Researcher: The target is a Pasteurellaceae lysozyme: MKISEKGINHIIRDEGERLMAYQDIVGIWTIGVGHTGFVDGKPVARGMTITKEKSREILKVDLARFEKAVNANVKVPLTQNQFDALVSLAFNIGEGAFSRSTLVRKLNAGDYQGASQQFLVWKNAGGKVSQGLLNRRKREKALFDE

The starting design is a 67-residue minibinder: DDEFGDNDYVEIKVKKIGEDEEYTARVRKSRANILIDELQEYFNPKDLQIFYNDKEITLEELKELFQ

Computed backbone of the complex, before any changes:
Amino acid sequence: MKISEKGINHIIRDEGERLMAYQDIVGIWTIGVGHTGFVDGKPVARGMTITKEKSREILKVDLARFEKAVNANVKVPLTQNQFDALVSLAFNIGEGAFSRSTLVRKLNAGDYQGASQQFLVWKNAGGKVSQGLLNRRKREKALFDE
Amino acid sequence: DDEFGDNDYVEIKVKKIGEDEEYTARVRKSRANILIDELQEYFNPKDLQIFYNDKEITLEELKELFQ
Repeated sequence: MKISEKGINHIIRDEGERLMAYQDIVGIWTIGVGHTGFVDGKPVARGMTITKEKSREILKVDLARFEKAVNANVKVPLTQNQFDALVSLAFNIGEGAFSRSTLVRKLNAGDYQGASQQFLVWKNAGGKVSQGLLNRRKREKALFDE
Repeated sequence: DDEFGDNDYVEIKVKKIGEDEEYTARVRKSRANILIDELQEYFNPKDLQIFYNDKEITLEELKELFQ
């Protein structure tokens, strides 16, 4: 499966979209939808700009490995909304943490409701509960449950 | 309140062999594999020096760290 435009819009809402490179709170050069590293072989740095179309192309490329992780690790049928929510989660927590999660185990056992609740466990930043992460998990869970 | 997942960051320094300029990438640990894919796409690994925790490593070693 591939993420839908609805799922992409959920991710953009949670991540934000910036067409001019900026430094985040810890000084990481960022552009587009949470993109760090390179654009067309050039490092993200002061003064770099991209079009909205380019931002969305970059995001689709960045999401490909998380789509692959969901497709490879989830062995039960998914709705499009469920797939999109899982891709959004994997994008935020990393493909490794996603693949080893209790969420994936419950989902593969046919426990969709138990898997849905497991979204909410991914709420910590630096060993403390982050309200921002919890709110994001609640939005992803709501998408999964549609 | 828009925070990402784990706050852990990795710092990866990249230098082209024969050039003095060093690029420092600081990325979320959860997305380090995106940067690794970009390095493979945009550069020949033989042309790069990669540093993690101030130690030179290979691209293959970097990939193994984030499996």

Where does it sit?

Modeller: Its first helix lies against target Phe38, Asp62, Arg65 and Phe91, while its strands reach target Val26 and Ile28. Every structure and binding outcome here is computed, and none is measured. Each round mutates the parent sequence, meaning the best design so far.

Researcher: Binder tyrosine 9 to valine comes with arginine 31 to lysine. Tyr9 rests on target Val26 and Ile28, while Arg31 salt-bridges target Glu15 and hydrogen-bonds to the Gly34 and Phe91 backbones. Which direction does predicted binding move?

Modeller: Upward, and both mutations enter the parent sequence. Val9 keeps both contacts. Lys31 holds only Phe91, but no longer sits near the like charge of target Arg136. That relief may help, though neither mutation is tested alone.

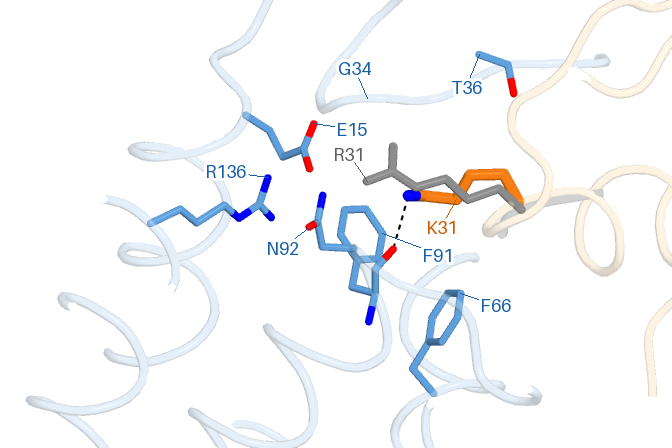
Arginine 31 to lysine, with the old side chain gray, the new orange, and target residues including Glu15, Phe91 and Arg136 blue. These views use one predicted model apiece and draw its polar contacts as dashes; a bond that most other predictions lack is treated as absent in the text.

Researcher: Glu3 grazes target Trp122, and Glu38 hydrogen-bonds to target His35 and the Phe38 backbone. What is the expected outcome of glutamate 3 to aspartate with glutamate 38 to lysine?

Modeller: Probably greatly diminished binding, with no reliable placement of the binder. Lysine may break those hydrogen bonds, since its side chain cannot accept any.

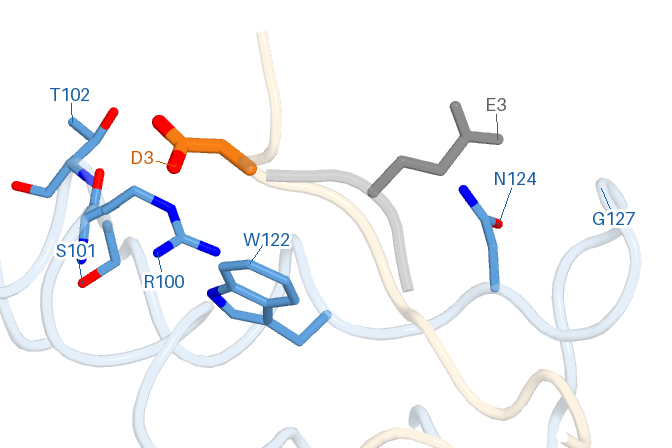
Glutamate 3 to aspartate, laid onto the earlier pose, near target Trp122, Asn124 and Gly127.

Researcher: What verdict would you give valine 9 to proline with lysine 31 to tyrosine? Val9 touches target Val26 and Ile28, and Lys31 bonds to target Phe91.

Modeller: Unfavourable; predicted binding goes down and the pose becomes uncertain. Proline may disturb the binder's strand, or tyrosine may fit poorly where lysine does.

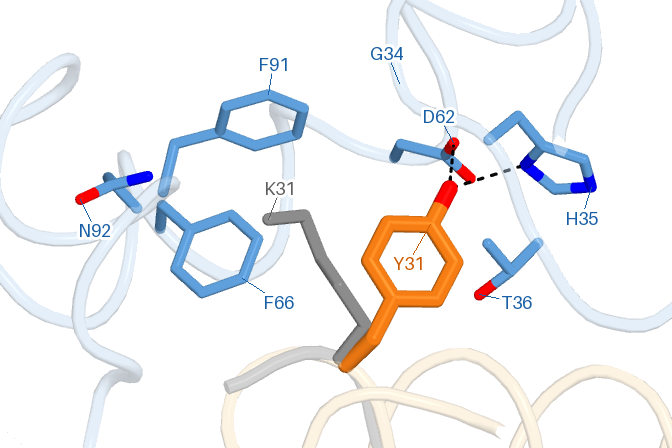
Lysine 31 to tyrosine near target Asp62, Phe66 and Phe91.

Researcher: Phe4 nestles among target Asn92, Ile93, Trp122 and Leu133, and Ile34 lies against target Asp62 and Phe66. Where does binding go with phenylalanine 4 to alanine and isoleucine 34 to aspartate?

Modeller: Downward in the prediction, without a dependable pose. Both remove hydrophobic surface, and aspartate would plausibly repel Asp62.

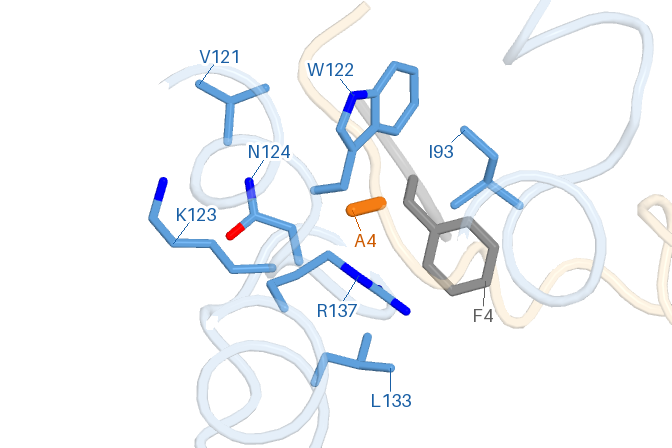
Phenylalanine 4 to alanine near target Ile93, Trp122 and Leu133.

Researcher: What is expected from glutamate 3 to tyrosine with phenylalanine 4 to leucine? Glu3 skims target Trp122, Asn124 and Gly127, while Phe4 occupies that patch around target Ile93.

Modeller: Probably unchanged binding, so the parent sequence stays. Tyr3 brushes target Asn124 and Gly126, and Leu4 meets the patch only lightly. A smaller hydrophobic residue seems tolerable in this pairing.

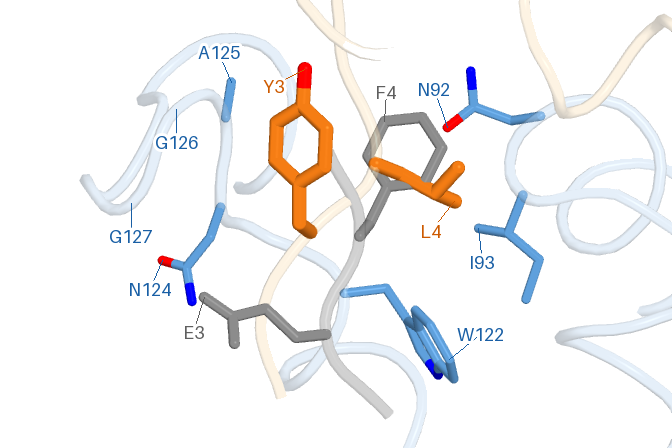
Phenylalanine 4 to leucine and glutamate 3 to tyrosine near target Ile93, Trp122 and Asn124.

Researcher: Ser30 hydrogen-bonds to the backbone of target Asn92, and Glu38 to target His35 and Phe38. What is your verdict on serine 30 to leucine with glutamate 38 to proline?

Modeller: Strongly unfavourable; predicted binding drops sharply, and no trustworthy pose emerges. Neither new side chain can make those bonds, and proline probably distorts the binder's helix.

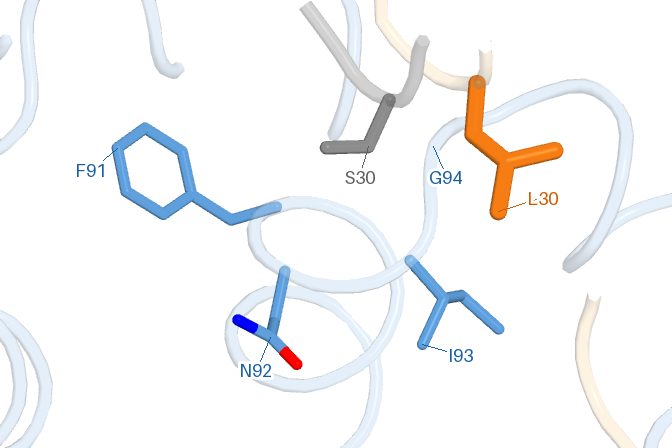
Serine 30 to leucine near target Asn92 and Ile93.

Researcher: Which way does binding move with arginine 26 to tryptophan and isoleucine 34 to arginine? Arg26 bonds to the backbone of target Val26, and Ile34 contacts target Asp62 and Phe66.

Modeller: Far downward, as modelled, with the placement unresolved. Arginine may suit the Phe66 ring poorly despite the neighbouring acid, and tryptophan may forfeit the backbone bond.

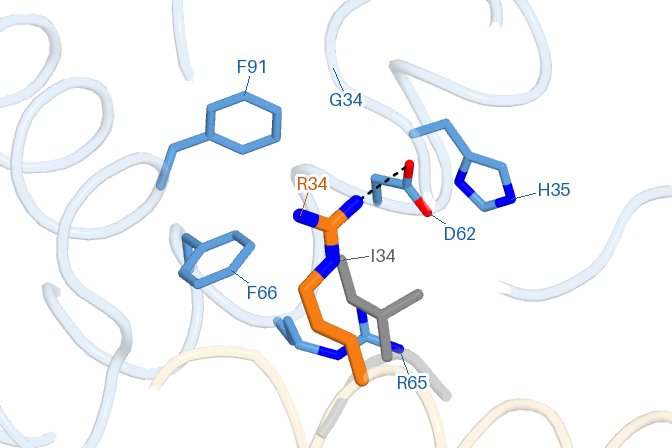
Isoleucine 34 to arginine near target Asp62, Arg65 and Phe66.

Researcher: Phe43 leans on target Phe38. What outcome is expected for phenylalanine 43 to proline alone?

Modeller: Probably diminished binding. Pro43 makes no lasting contact, and binder Tyr23 and Tyr42 also lose Phe38. This suggests that Phe43 supports a whole aromatic cluster around that target ring.

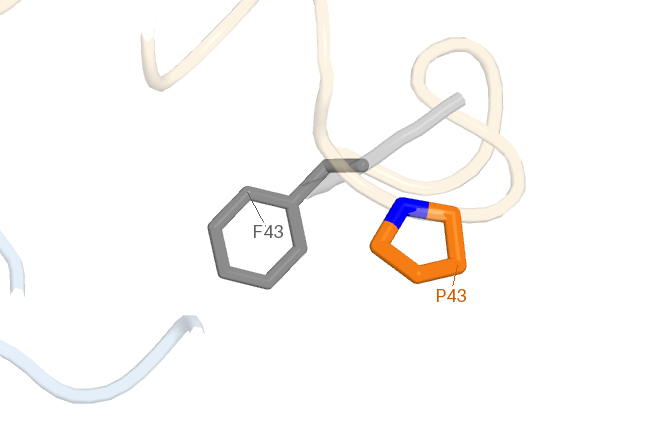
Phenylalanine 43 to proline, with the old binder laid onto the new pose and no target residue close enough to draw.

Researcher: Gly5 lightly touches target Asn124, Ala125 and Gly126. How would you judge glycine 5 to aspartate?

Modeller: Highly favourable; predicted binding rises greatly, and Asp5 joins the parent sequence. It hydrogen-bonds to the backbones of target Gly126 and Gly127, while binder Asp6 gains bonds to target Asn92 and Asn124. The carboxylate probably catches exposed backbone amides, and replacing glycine may also steady the binder's loop.

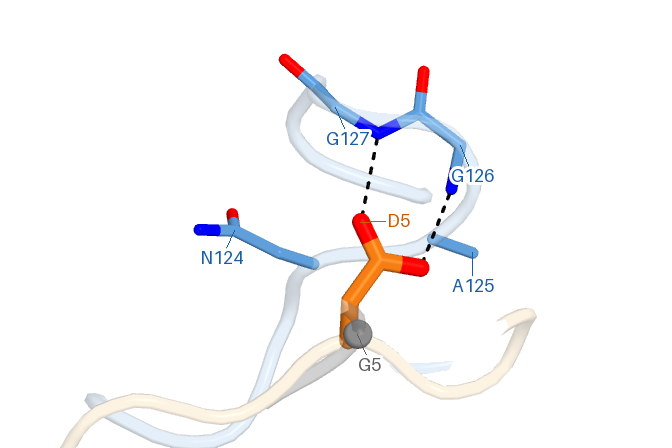
Glycine 5 to aspartate near target Asn124, Ala125, Gly126 and Gly127.

Researcher: Asp2 bonds to target Thr102 and touches Trp122, while Asp5 holds those two glycines. Which direction does binding take with aspartate 2 to histidine and aspartate 5 to asparagine?

Modeller: Downward, by prediction. His2 finds no stable partner, and Asn5 keeps the Gly126 bond but loses the one to Gly127. Either loss could loosen the loop.

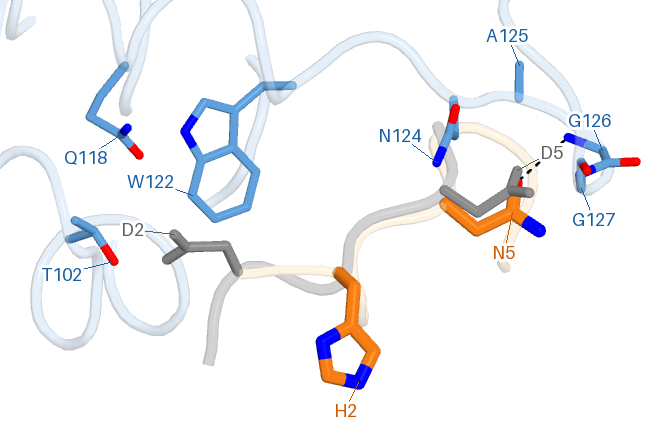
Aspartate 5 to asparagine and aspartate 2 to histidine near target Thr102, Gly126 and Gly127.

Researcher: What should we expect from valine 9 to tryptophan with arginine 26 to methionine? Val9 covers target Val26 and Ile28, and Arg26 bonds to the Val26 backbone.

Modeller: Much weaker predicted binding. Trp9 touches only Val26, Met26 trades the hydrogen bond for contact with Ile28, and binder Asn33 loses its bond to target Glu95. Bulk alone is a doubtful explanation, since the starting tyrosine reaches both Val26 and Ile28, so the lost bonds may matter.

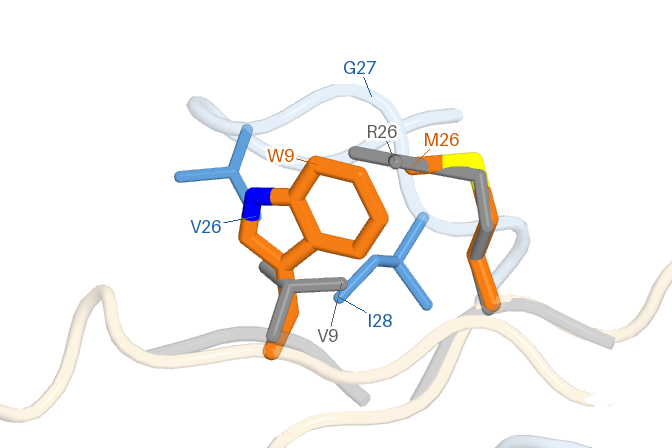
Arginine 26 to methionine and valine 9 to tryptophan near target Val26, Gly27 and Ile28.

Researcher: Asp2 bonds to target Thr102, and Phe4 contacts target Asn92, Ile93 and Trp122. What verdict goes to aspartate 2 to proline with phenylalanine 4 to tryptophan?

Modeller: Neutral; computed binding is about flat, and neither is kept. Pro2 rests on target Ala97, Arg100 and Trp122, while Trp4 adds target Leu133 and a bond to the Ile93 backbone. These gains may offset the lost Thr102 bonds.

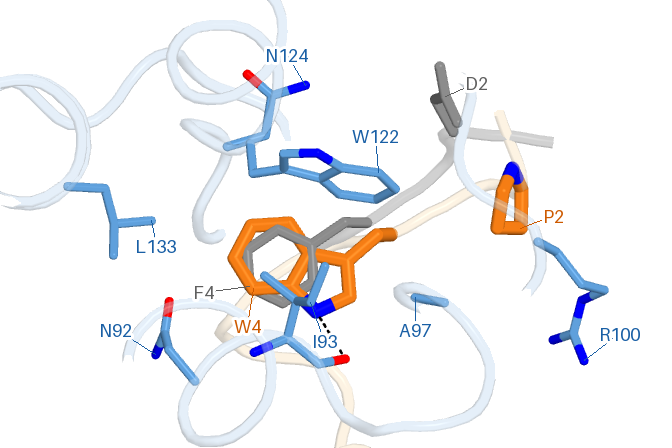
Phenylalanine 4 to tryptophan and aspartate 2 to proline near target Ile93, Arg100 and Trp122.

Researcher: Asp5 bonds to target Gly126 and Gly127, and Asp6 to target Asn92 and Asn124. Where does binding move with aspartate 5 to threonine and aspartate 6 to tyrosine?

Modeller: Downward in the model. Thr5 retains both backbone bonds but loses its packing, Tyr6 touches Asn92 without bonding, and binder Asn7 leaves target Ala125 and Gly126. The loop probably sits less snugly.

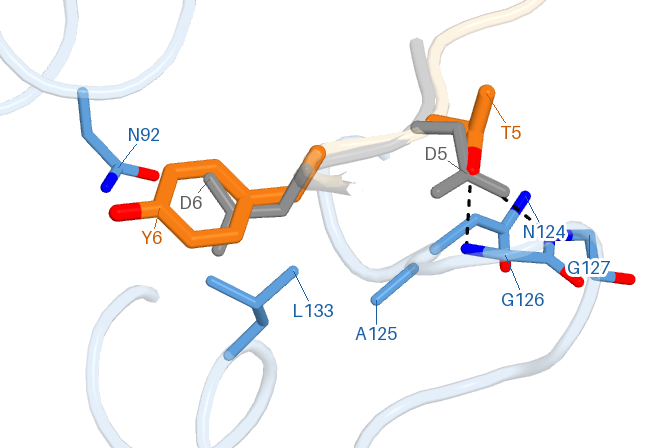
Aspartate 6 to tyrosine and aspartate 5 to threonine near target Asn92, Ala125 and Gly126.

Researcher: Tyr42 lies across target Phe38, Asp40 and Gly41, bonding to the Asp40 backbone. What is the expected outcome of tyrosine 42 to arginine?

Modeller: Probably diminished binding. Arg42 forms a salt bridge with Asp40, but both it and binder Phe43 lose Phe38. The charge pair apparently cannot replace the aromatic packing.

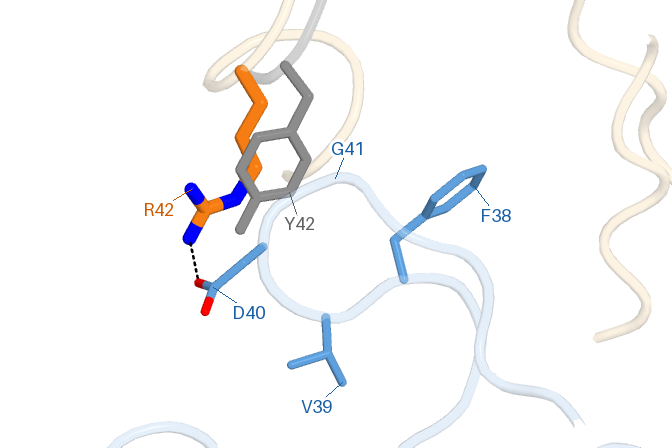
Tyrosine 42 to arginine near target Phe38, Asp40 and Gly41.

Researcher: How do you rate aspartate 5 to glutamate with leucine 35 to arginine? Asp5 grips target Gly126 and Gly127, and Leu35 sits against target Phe38.

Modeller: Very unfavourable; predicted binding falls steeply, leaving no credible pose. Burying a charge beside Phe38 could be costly, and glutamate may overreach the backbone amides, but their effects cannot be separated.

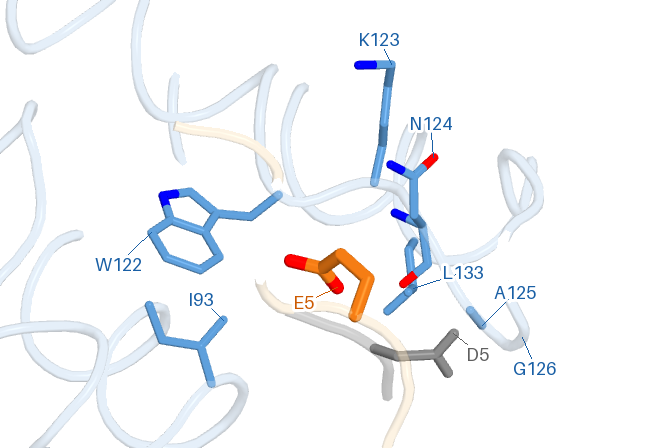
Aspartate 5 to glutamate near target Asn124, Ala125 and Gly126.

Researcher: Phe4 touches target Asn92, Ile93 and Trp122, while Asp6 bonds to target Asn92 and Asn124. Which way does binding go with phenylalanine 4 to leucine and aspartate 6 to alanine?

Modeller: Downward, as computed. Both lose Asn92, though Ala6 keeps the backbone bond to Asn124. Leucine's earlier tolerance points toward the missing Asp6 side chain, but that round has a different parent sequence and partner mutation.

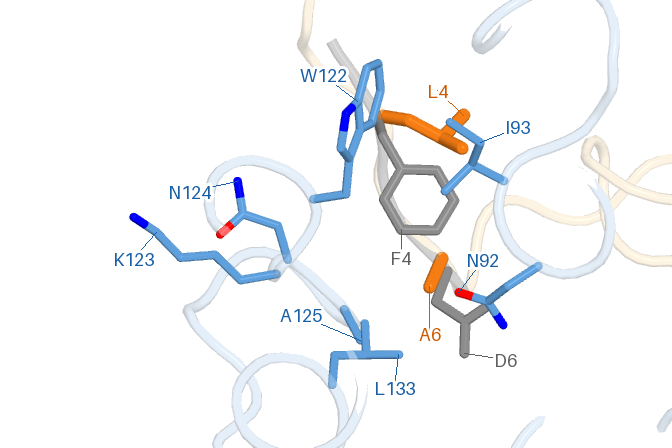
Phenylalanine 4 to leucine and aspartate 6 to alanine near target Asn92, Trp122 and Asn124.

Researcher: Asp1 bonds to target Thr102 and salt-bridges target Arg105, while Arg28 pairs with target Asp24. What is expected of aspartate 1 to serine with arginine 28 to tryptophan?

Modeller: Probably greatly diminished binding. Ser1 has no persistent contact, while Trp28 hydrogen-bonds to Asp24 and touches target Val26 and Ile28. Both salt bridges vanish, as do binder Asp6's hydrogen bonds, which likely outweighs the added packing.

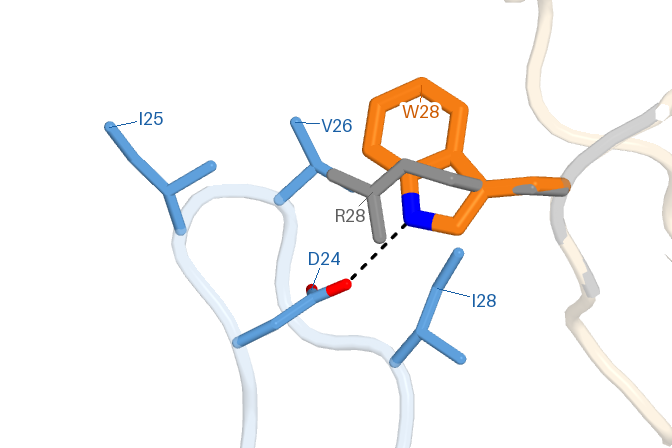
Arginine 28 to tryptophan near target Asp24, Val26 and Ile28.

Researcher: What verdict would you give phenylalanine 4 to tyrosine alone, where the ring meets target Asn92, Ile93 and Trp122?

Modeller: Unfavourable; predicted binding goes down. Tyr4 keeps Ile93 and Trp122 and hydrogen-bonds to Asn92, while binder Asp1 loses a bond to target Thr102. These contacts do not clearly explain the decline.

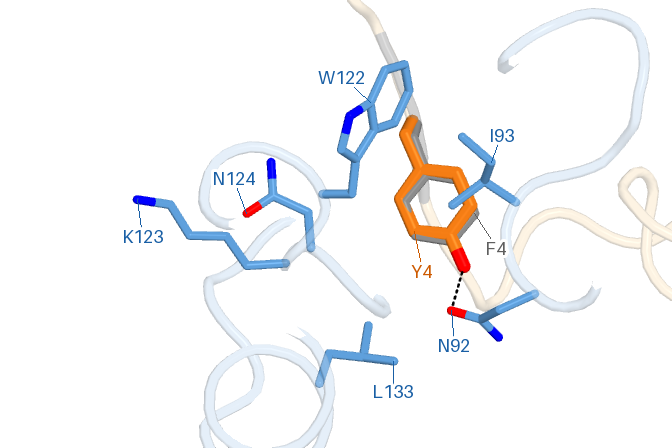
Phenylalanine 4 to tyrosine near target Asn92, Ile93 and Trp122.

Researcher: Asn33 hydrogen-bonds to target Arg65 and Glu95. Glu38 bonds to target His35 and Phe38, close to the like charge of target Asp62. Which direction does binding move with asparagine 33 to methionine and glutamate 38 to glutamine?

Modeller: Upward in the prediction, and both are kept. Met33 lies along Arg65 and Glu95 without hydrogen bonds. Gln38 preserves glutamate's bonds and adds one to the backbone of target Thr36. A neutral amide plausibly removes repulsion while still accepting hydrogen bonds, unlike lysine or proline, though Met33 may share the credit.

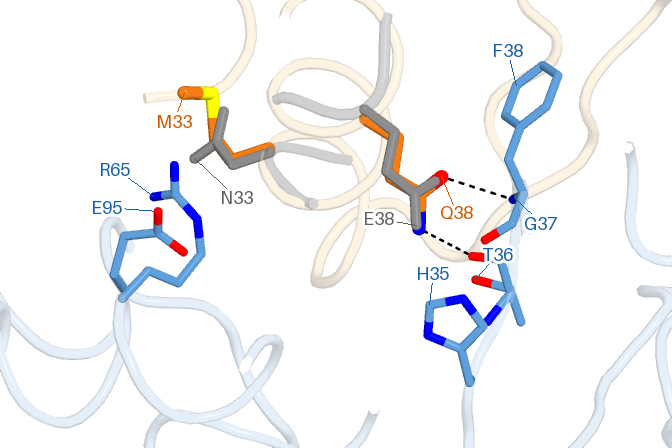
Glutamate 38 to glutamine and asparagine 33 to methionine near target His35, Thr36, Arg65 and Glu95.

Researcher: Which design is best overall?

Modeller: The one carrying Asp5, Val9, Lys31, Met33 and Gln38, predicted to bind far better than the start: DDEFDDNDVVEIKVKKIGEDEEYTARVRKSKAMILIDQLQEYFNPKDLQIFYNDKEITLEELKELFQ

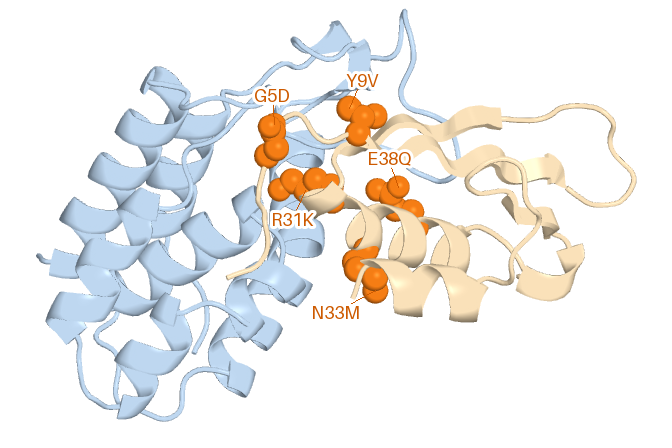
The final complex, with the target pale blue, the binder pale orange and side chains that differ from the start as orange spheres.

Researcher: What does this target want from a binder?

Modeller: The predictions most clearly favour aspartate at binder position 5, facing the backbone of target Gly126 and Gly127, and aromatic rings at 42 and 43 around target Phe38. At position 4 they prefer phenylalanine to tyrosine, with leucine or tryptophan tolerated in some pairings.

Paired mutations give less certain guidance. They favour hydrophobic side chains as in binder Val9, Met33, Ile34 and Leu35, hydrogen bonding from binder Asp6, Arg26, Ser30, Lys31 and Gln38, and binder Arg28 opposite target Asp24. They argue against proline in the contacting strand or helix, charges at 34 or 35, and trading established polar bonds for extra bulk.